# Substitutions in an antibody Fv against a Bacteroidota sorting-domain protein

The target is a secretion system C-terminal sorting domain-containing protein from unclassified Bacteroidota, possibly one domain of it: MFPETSSQPCLYQNYPNPFYYSTKISYSFNEPGFVTLNIYDLQGRKIKSLVNEFQKAGTFSVIVGGSELTTGIYFYKMEVGNEYMDVKKLILLR

The starting binder was an antibody Fv: VH: EVQLQQSGAELVKPGASVKLSCTASGFTLSKYFIHWVKQRPEQGLEWIGRILPVLDIIKYDPKFQGKATITADTSSNSAYLQLSSLTSEDTAVYYCSRDSDYDAPLYWGQGTLVTVSA VL: DIQMTQSPSSLSASLGGKVTITCKASQDIGIDLAWYQHKPGKGPRLLIHYAGQLAPGIPSRFSGSGSGRDYSFSISNLEPEDIATYYCLQYDDKDTFGGGTKLEIK

A model of the two together, with the target as the first chain:
């Protein structure tokens, strides 16, 4: 489904997407660093912090429950250290 | 109805710059990834970059770093592609595109032909 | 940077037949892969996203599969309207198109 290792940092598309009950966001990186992973609404407001900690290299996952959000489209953004950033879209349906 | 209207064809001289526009109707452009794609017959499709205006995030393919500048203007509901230091290699059709709800580019403009001629 | 190797560069097939096109990524991209149809004078048309999910309005004779680094795309029951160039696109990190496959029908 998603890679076990990567030669560069990667933020993966959540699965399932769209989701009704829960979804899994996965990511990987190959050097230790401080990781943030946040959810934003369509107005750009941060509505949830999923990861905010130093992590060793590897592949990680977090679960997002649908009860924590209203139906709609959201962005999730990952940063690792000062050098990697990516953003993807997730969709909650009910 | 979701539509992307691109600016008209450009005939430009080498060394000049050109700025192409892509105006959205039927949706708020700032809430979506807007992509730019270059199409030449011998090279196929090449992704230039994208912008997510609401979070002020822009990414480029390394081949277009320094060549392309992508911007957006919320008040005009438009995205722009500026190409600098034009050469014959920049002669192409340029497309803008809005992502689907599932992140892949889905809605496409009609394309803008840029011709760089000495 | 992620490179996409698409094969073959061209294909010729008969009406009613089936073709398969492949893409290989230079690194693991999970399921962040799409397939497009491109005809001269028109913008690309999204056929498949998430490696195997049909885009809205796309007939089921188009299909995709794969994960990780290796992906395939097939068209069954070929029709004249399928004459086009087909591209994979990875959209995991800084999107990258494959080199394209020109399909002719004889």
């Amino acid at each position: 489904m998603f890679p076990e290792t990567s030669s560069q940092p990667c933020l993966y598309q959540n699965y399932p997407n769209p989701f009704y009950y829960s979804t899994k966001i996965s990511y990987s990186f190959n050097e230790p660093g401080f990781v943030t992973l946040n959810i934003y609404d369509l107005q750009g407001r941060k509505i949830k912090s999923l990861v905010n900690e130093f992590q060793k290299a590897g592949t990680f996952s977090v679960i997002v429950g649908g009860s924590e959000l209203t139906t709609g489209i959201y962005f999730y953004k990952m940063e690792v250290g000062n050098e990697y950033m990516d953003v993807k879209k997730l969709i909650l349906l009910r | 109805e979701v539509q992307l209207q691109q600016s008209g064809a450009e005939l430009v001289k080498p060394g000049a710059s050109v700025k192409l526009s892509c105006t959205a109707s039927g949706f708020t452009l700032s809430k979506y990834f807007i992509h730019w794609v270059k199409q030449r017959p011998e090279q196929g499709l090449e992704w230039i970059g994208r912008i997510l205006p609401v979070l002020d995030i822009i990414k480029y393919d390394p081949k277009f770093q320094g060549k392309a500048t992508i911007t957006a203007d919320t008040s005009s509901n438009s995205a722009y592609l500026q190409l600098s230091s034009l050469t014959s290699e920049d002669t192409a059709v340029y497309y803008c595109s809005r992502d689907s709800d599932y992140d892949a580019p889905l809605y496409w403009g009609q394309g803008t032909l840029v011709t760089v001629s000495a | 940077d992620i490179q996409m190797t698409q094969s073959p560069s061209s294909l010729s097939a008969s009406l009613g037949g089936k073709v398969t096109i492949t893409c290989k990524a230079s690194q693991d991209i999970g399921i962040d892969l799409a397939w497009y149809q491109h005809k001269p004078g028109k913008g690309p048309r999204l056929l498949i996203h998430y490696a195997g999910q049909l885009a809205p309005g796309i007939p089921s004779r188009f299909s995709g599969s794969g994960s990780g680094r290796d992906y395939s795309f097939s068209i069954s029951n070929l029709e004249p309207e399928d004459i086009a160039t087909y591209y994979c696109l990875q959209y995991d990190d800084k999107d990258t198109f494959g080199g394209g496959t020109k399909l002719e029908i004889k």

Residues are numbered sequentially along each chain, not by an antibody scheme. Binder residues carry the label VH or VL. All structures and outcomes here are model predictions, and none has been checked by experiment.

The site lay mainly on the target's strands. In the starting design, CDR-H2 covered a largely hydrophobic patch formed by target Tyr40, Phe75, Met85 and Val87, reaching the loop at Gln43 and Gly44. Alongside it, target Asp86 formed salt bridges with VH Arg50 and Lys59, and target Lys89 formed one with VH Asp99 in CDR-H3. The VL loops met target Tyr12, Gln13, Tyr15, Asn17 and Lys88.

## Candidate 1: VL Asp28→Phe

With VL Asp28→Phe in CDR-L1, the candidate outperformed the starting design in silico. The aspartate had only grazed target Tyr12, whereas the phenylalanine packed against Met1, Phe2 and Pro3 at the target's N-terminus. These nonpolar residues probably suited an aromatic ring better than a short, charged side chain. This became the best design so far.

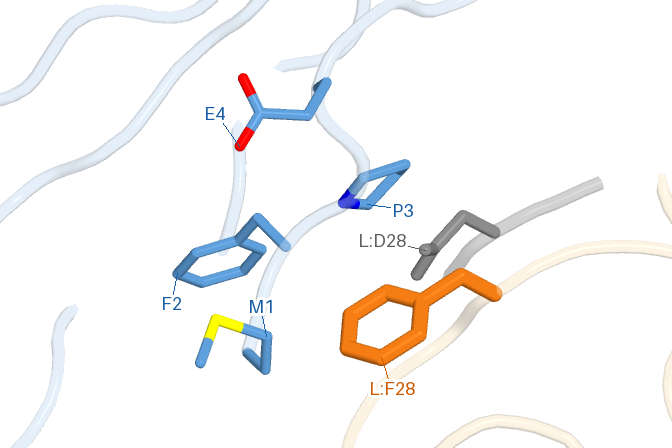
VL Asp28→Phe beside target Met1, Phe2, Pro3 and Glu4, with the old side chain in gray, the new one in orange and target residues in blue. Throughout, dashed lines are the polar contacts of just the one model drawn; some don't hold up in repeat predictions, and the text doesn't count them.

## Candidate 2: VH Phe33→Trp

VH Phe33→Trp, in CDR-H1, left the modelled interface about as good as before. Phenylalanine had touched target Phe75 and Val87, but the larger tryptophan touched only Val87. Elsewhere, VL Tyr50 gained a hydrogen bond to target Gln13, while VH Arg50 lost its hydrogen bond to the target Val87 backbone and VH Leu52 lost contact with that residue. The extra bulk apparently just redistributed contacts, and it was not kept.

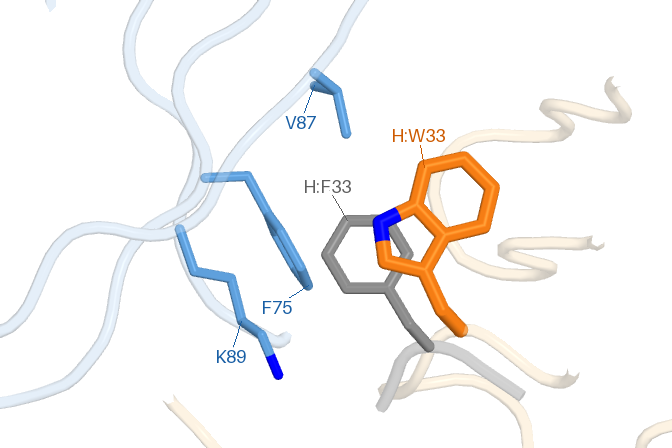
VH Phe33→Trp with target Phe75, Val87 and Lys89.

## Candidate 3: VH Arg50→Ile and VH Leu55→His

Combining VH Arg50→Ile and VH Leu55→His in CDR-H2 made the modelled interface deteriorate sharply, with no reliable placement of the binder. The arginine had paired with target Asp86 and hydrogen-bonded to the Val87 backbone, and an isoleucine side chain can do neither. The leucine had rested on target Tyr40, Gly44 and Phe75, where the more polar histidine may fit less well. Either substitution could have been responsible, and both were dropped.

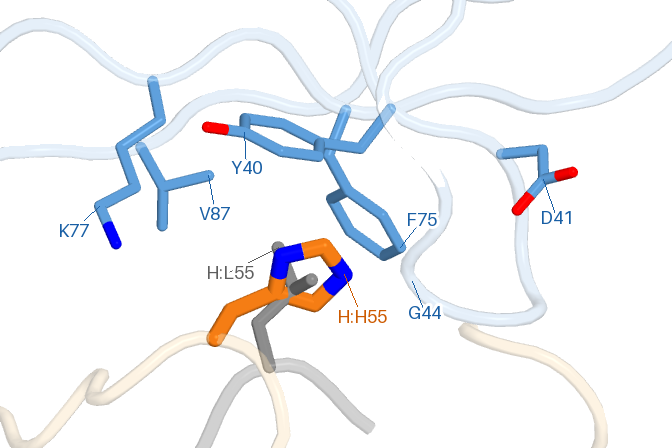
VH Leu55→His with target Tyr40, Asp41, Gly44, Phe75, Lys77 and Val87.

## Candidate 4: VH Val54→Ala and VH Leu55→Ile

The pair VH Val54→Ala and VH Leu55→Ile underperformed the best design so far by a wide margin in silico. No dependable pose emerged. Valine had contacted target Gln43 and Phe75, beside the leucine on Tyr40, Gly44 and Phe75. Alanine has less surface to offer, and isoleucine branches closer to the backbone than leucine does. The rejected pair was still nonpolar, which suggests that shape mattered on this patch, at one position or both.

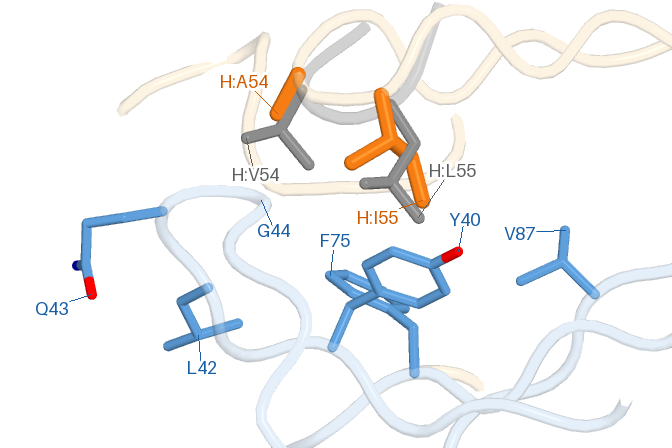
VH Val54→Ala and Leu55→Ile, overlaid on the earlier design's pose, with target Tyr40, Leu42, Gln43, Gly44, Phe75 and Val87.

## Candidate 5: VH Leu55→Phe

On its own, VH Leu55→Phe performed about level with the best design so far in silico. The ring kept leucine's contacts with target Tyr40, Gly44 and Phe75 and added Lys77 and Val87. However, VH Ile57 lost contact with target Lys77, and VH Arg50 lost its hydrogen bond to the target Val87 backbone. The gains and losses may have cancelled, and candidate 1 remained the best design so far.

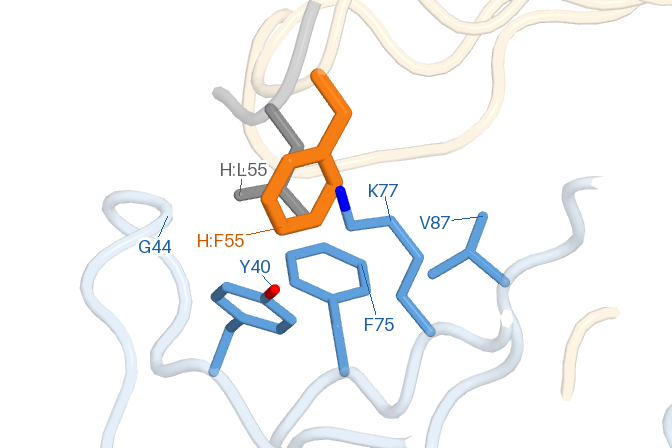
VH Leu55→Phe with target Tyr40, Gly44, Phe75, Lys77 and Val87.

## Candidate 6: VH Asp99→Gln and VL Tyr50→Thr

The modelled interface deteriorated greatly under VH Asp99→Gln and VL Tyr50→Thr, and the binder's position became uncertain. Neutral glutamine could not reproduce the aspartate's salt bridge to target Lys89. In CDR-L2, threonine was probably too short to maintain the tyrosine's hydrogen bond to target Asn17. This candidate could not separate the two effects, and neither substitution was retained.

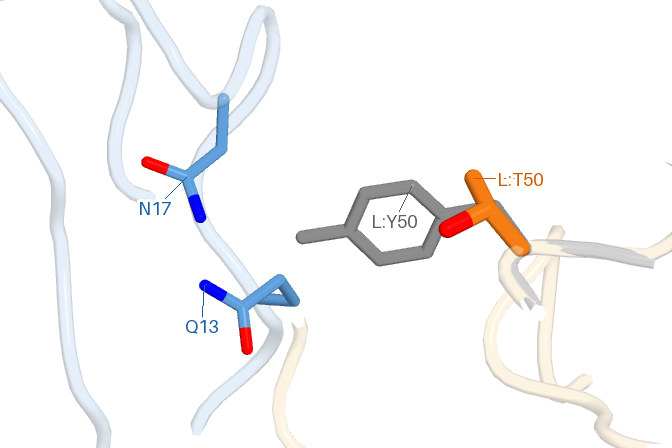
VL Tyr50→Thr, overlaid on the earlier design's pose, with target Gln13 and Asn17.

## Candidate 7: VH Ile57→Met and VL Asp32→Tyr

Together, VH Ile57→Met and VL Asp32→Tyr made little difference in silico. In CDR-H2, methionine kept isoleucine's contacts with target Lys77, Met85 and Val87 and added Asp86. In CDR-L1, the aspartate had only brushed target Gln13, while tyrosine packed against it and hydrogen-bonded to the Asn14 backbone.

Other gains included a salt bridge from VH Asp103 to target Lys89. Against these, VH Lys59 lost its hydrogen bond to the target Met85 backbone, and VL Tyr50 lost its bond to target Asn17. New contacts did not add up to a better design, so the pair was set aside.

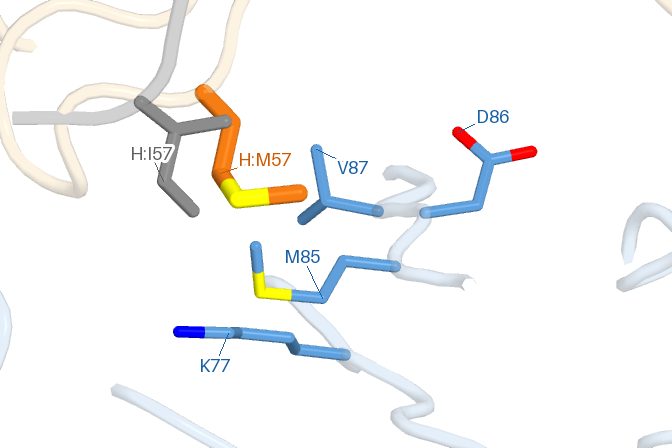
VH Ile57→Met with target Lys77, Met85, Asp86 and Val87.

## Candidate 8: VH Leu52→Glu

VH Leu52→Glu, in CDR-H2, underperformed severely in silico, leaving no trustworthy pose. The leucine had sat against target Phe75 and Val87. A carboxylate there would have to shed water with only nonpolar side chains to receive it, a likely reason for the result. Leucine stayed.

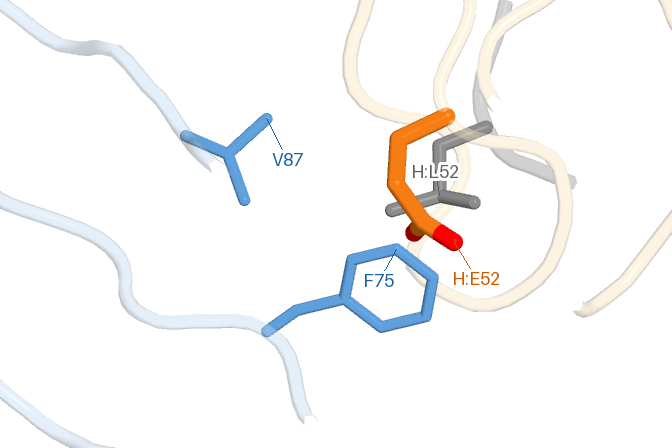
VH Leu52→Glu with target Phe75 and Val87.

## Candidate 9: VH Leu52→Tyr

With VH Leu52→Tyr, the modelled interface deteriorated drastically, and again the binder could not be placed with confidence. Tyrosine is uncharged, so charge could not explain both results at this position. Its ring may have been too large for the space against target Phe75 and Val87, or its hydroxyl may have lacked a partner. Both replacements pointed to a preference for a compact, nonpolar residue, and leucine was again kept.

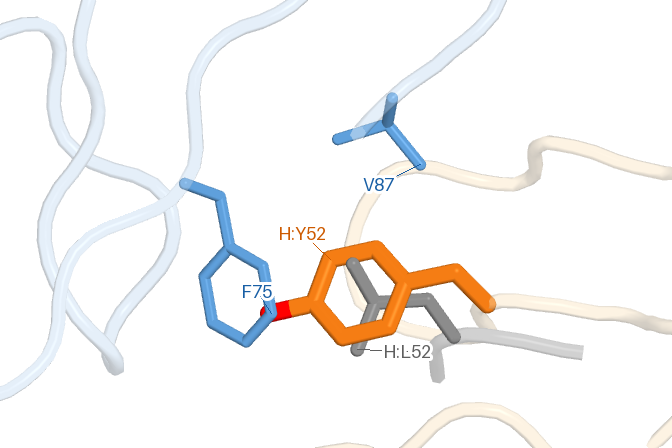
VH Leu52→Tyr with target Phe75 and Val87.

## Candidate 10: VH Asp101→Phe

The CDR-H3 substitution VH Asp101→Phe underperformed the best design so far in silico. The aspartate had lain against target Ile73. Phenylalanine instead contacted target Tyr40, Phe75, Lys77 and Val87, with the binder in a different pose. CDR-H2 had previously covered those residues, so the ring may have competed for the same patch. The substitution was discarded.

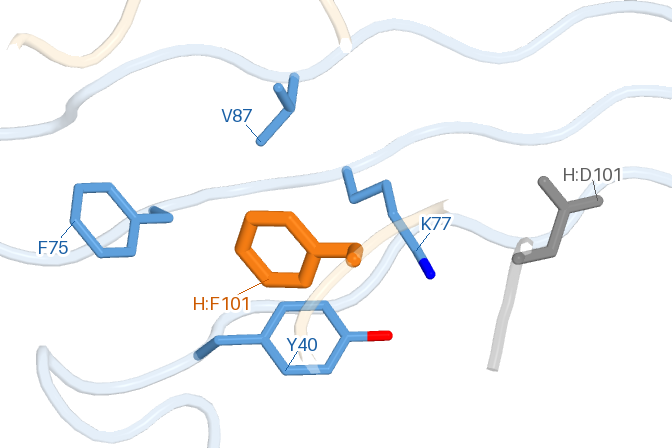
VH Asp101→Phe, with the earlier binder overlaid on this candidate's pose, beside target Tyr40, Phe75, Lys77 and Val87.

## Candidate 11: VH Ile57→Pro and VH Lys59→Ile

A large deterioration of the modelled interface followed VH Ile57→Pro and VH Lys59→Ile. Proline still touched target Met85 and Val87 but lost Lys77. The new isoleucine lay against target Asp86, without lysine's salt bridge to it or hydrogen bond to the Met85 backbone. Taking a partner from that carboxylate was plausibly costly, though proline may also have strained CDR-H2. Neither was carried forward.

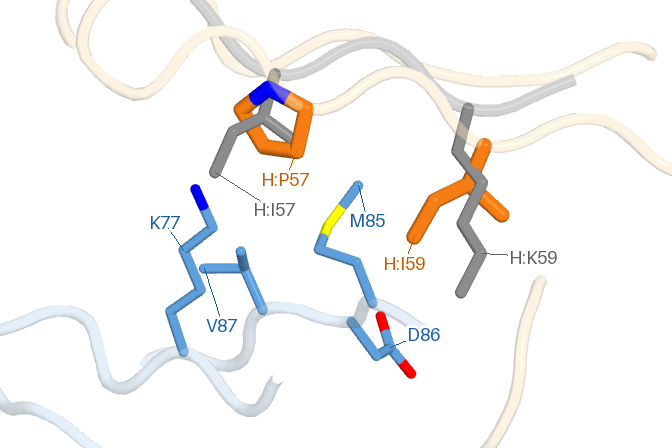
VH Ile57→Pro and Lys59→Ile with target Lys77, Met85, Asp86 and Val87.

## Candidate 12: VH Asp101→Gln and VL Phe28→Asp

The candidate carrying VH Asp101→Gln and VL Phe28→Asp underperformed heavily in silico and yielded no convincing pose. Reverting VL position 28 removed the ring that had covered target Met1, Phe2 and Pro3. The starting design had formed an interface without that ring, so the glutamine probably contributed too, although the aspartate's contact with target Ile73 does not explain why. Candidate 1 remained the best design so far.

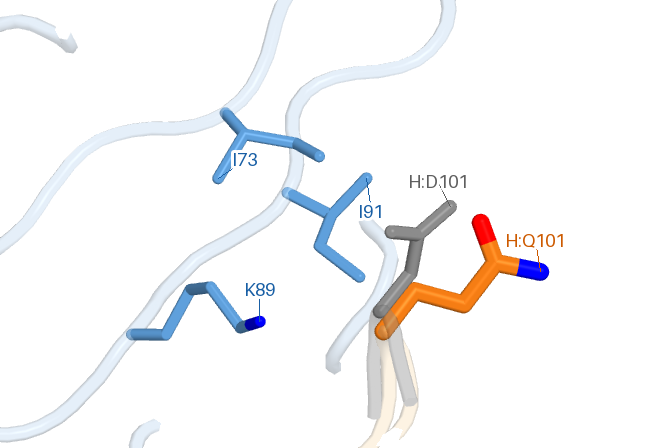
VH Asp101→Gln, overlaid on the earlier design's pose, with target Ile73, Lys89 and Ile91.

## Candidate 13: VH Leu55→Phe and VL Asp92→Leu

When VH Leu55→Phe was paired with VL Asp92→Leu, the modelled interface improved. In CDR-L3, leucine preserved the backbone hydrogen bond to target Lys88 and added packing against Cys10 and Tyr12. The phenylalanine kept target Tyr40, Gly44 and Phe75 and added Val87, with the same losses at VH Arg50 and Ile57 as in candidate 5.

Since VH Phe55 alone had made little difference, the gain probably came from VL Leu92 covering nonpolar surface, perhaps with help from the ring. Both entered the new best design so far.

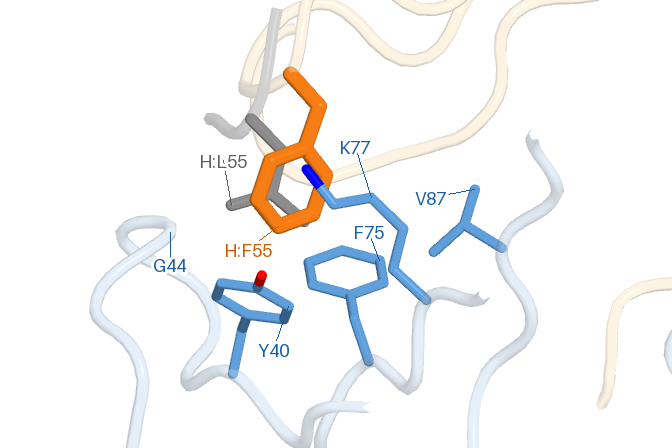
VH Leu55→Phe with target Tyr40, Gly44, Phe75, Lys77 and Val87.

## Candidate 14: VH Leu52→Glu and VH Val54→Arg

Introducing VH Leu52→Glu with VH Val54→Arg caused the modelled interface to deteriorate steeply, without a credible pose. Both original residues had packed against target Phe75, with the leucine also on Val87 and the valine on Gln43. Glutamate had already been poorly tolerated alone, so the result said little about arginine except that it offered no rescue. Both were rejected.

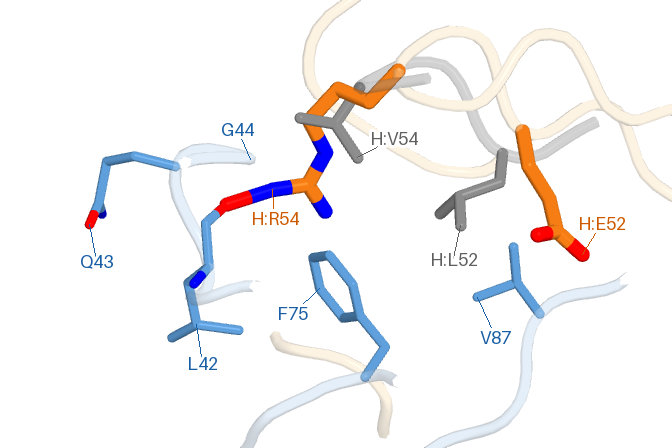
VH Leu52→Glu and Val54→Arg with target Leu42, Gln43, Gly44, Phe75 and Val87.

## Candidate 15: VH Ile57→Leu and VL Tyr50→Val

With VH Ile57→Leu and VL Tyr50→Val, the candidate outperformed the best design so far in silico, and both were kept. Leucine retained target Met85 and Val87 and added Asp86. Valine gave up the hydrogen bond to target Asn17 and made no consistent contact. Meanwhile, VH Phe55 reached target Lys77, and VH Asp103 gained a salt bridge to target Lys89.

A small resettling of the interface may explain the gain, but neither substitution was tested alone. The bond to Asn17 appeared dispensable, making VH Asp99→Gln the likelier problem in candidate 6.

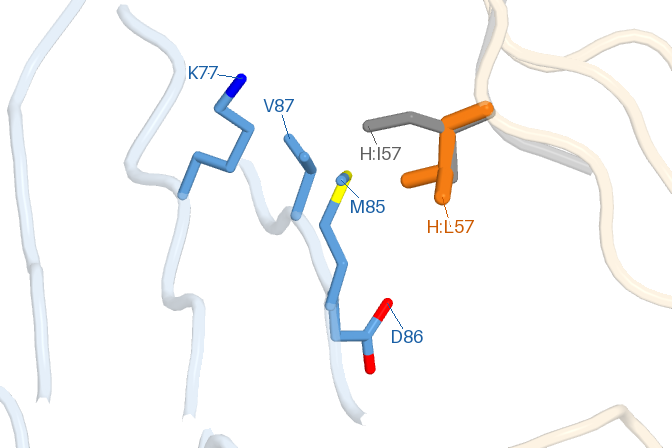
VH Ile57→Leu with target Lys77, Met85, Asp86 and Val87.

## The final design

Candidate 15 was the best overall. It had a confidently predicted interface and far outperformed the starting design in silico. It carried VH Leu55→Phe and Ile57→Leu, together with VL Asp28→Phe, Tyr50→Val and Asp92→Leu.

Its sequence was: VH: EVQLQQSGAELVKPGASVKLSCTASGFTLSKYFIHWVKQRPEQGLEWIGRILPVFDLIKYDPKFQGKATITADTSSNSAYLQLSSLTSEDTAVYYCSRDSDYDAPLYWGQGTLVTVSA VL: DIQMTQSPSSLSASLGGKVTITCKASQFIGIDLAWYQHKPGKGPRLLIHVAGQLAPGIPSRFSGSGSGRDYSFSISNLEPEDIATYYCLQYLDKDTFGGGTKLEIK

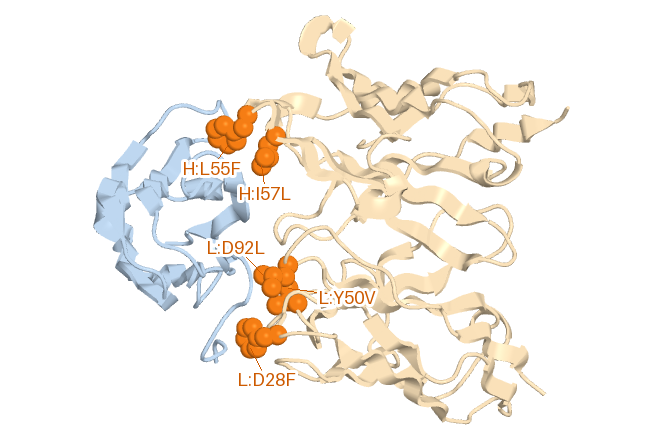
The whole final complex, with the target in pale blue, the binder in pale orange and side chains that differ from the start as orange spheres.

## What this target wants from a binder

The predictions favor well-fitted nonpolar side chains over target Tyr40, Phe75, Met85 and Val87. The clearest preference was for leucine at VH 52. Around it, the final design had valine at VH 54 and leucine at VH 57, while VH 55 accepted leucine or phenylalanine and VH 33 gained nothing from tryptophan.

They also favor keeping the charge pairs beside that patch: VH Arg50 and Lys59 with target Asp86, and VH Asp99 and Asp103 with target Lys89. This evidence is less direct, because the first three were only changed in pairs and Asp103 was never changed.

On VL, the predictions favor hydrophobic residues facing the target's N-terminal region, with phenylalanine at 28 against Met1, Phe2 and Pro3, and probably leucine at 92 against Cys10 and Tyr12. VL 50 did not need to contact the target.

They argue against glutamate or tyrosine at VH 52 and against phenylalanine, and possibly glutamine, at VH 101. Trimming and reshaping VH 54 and 55 together was also disfavored, as was every pair of substitutions that removed a salt bridge to target Asp86 or Lys89.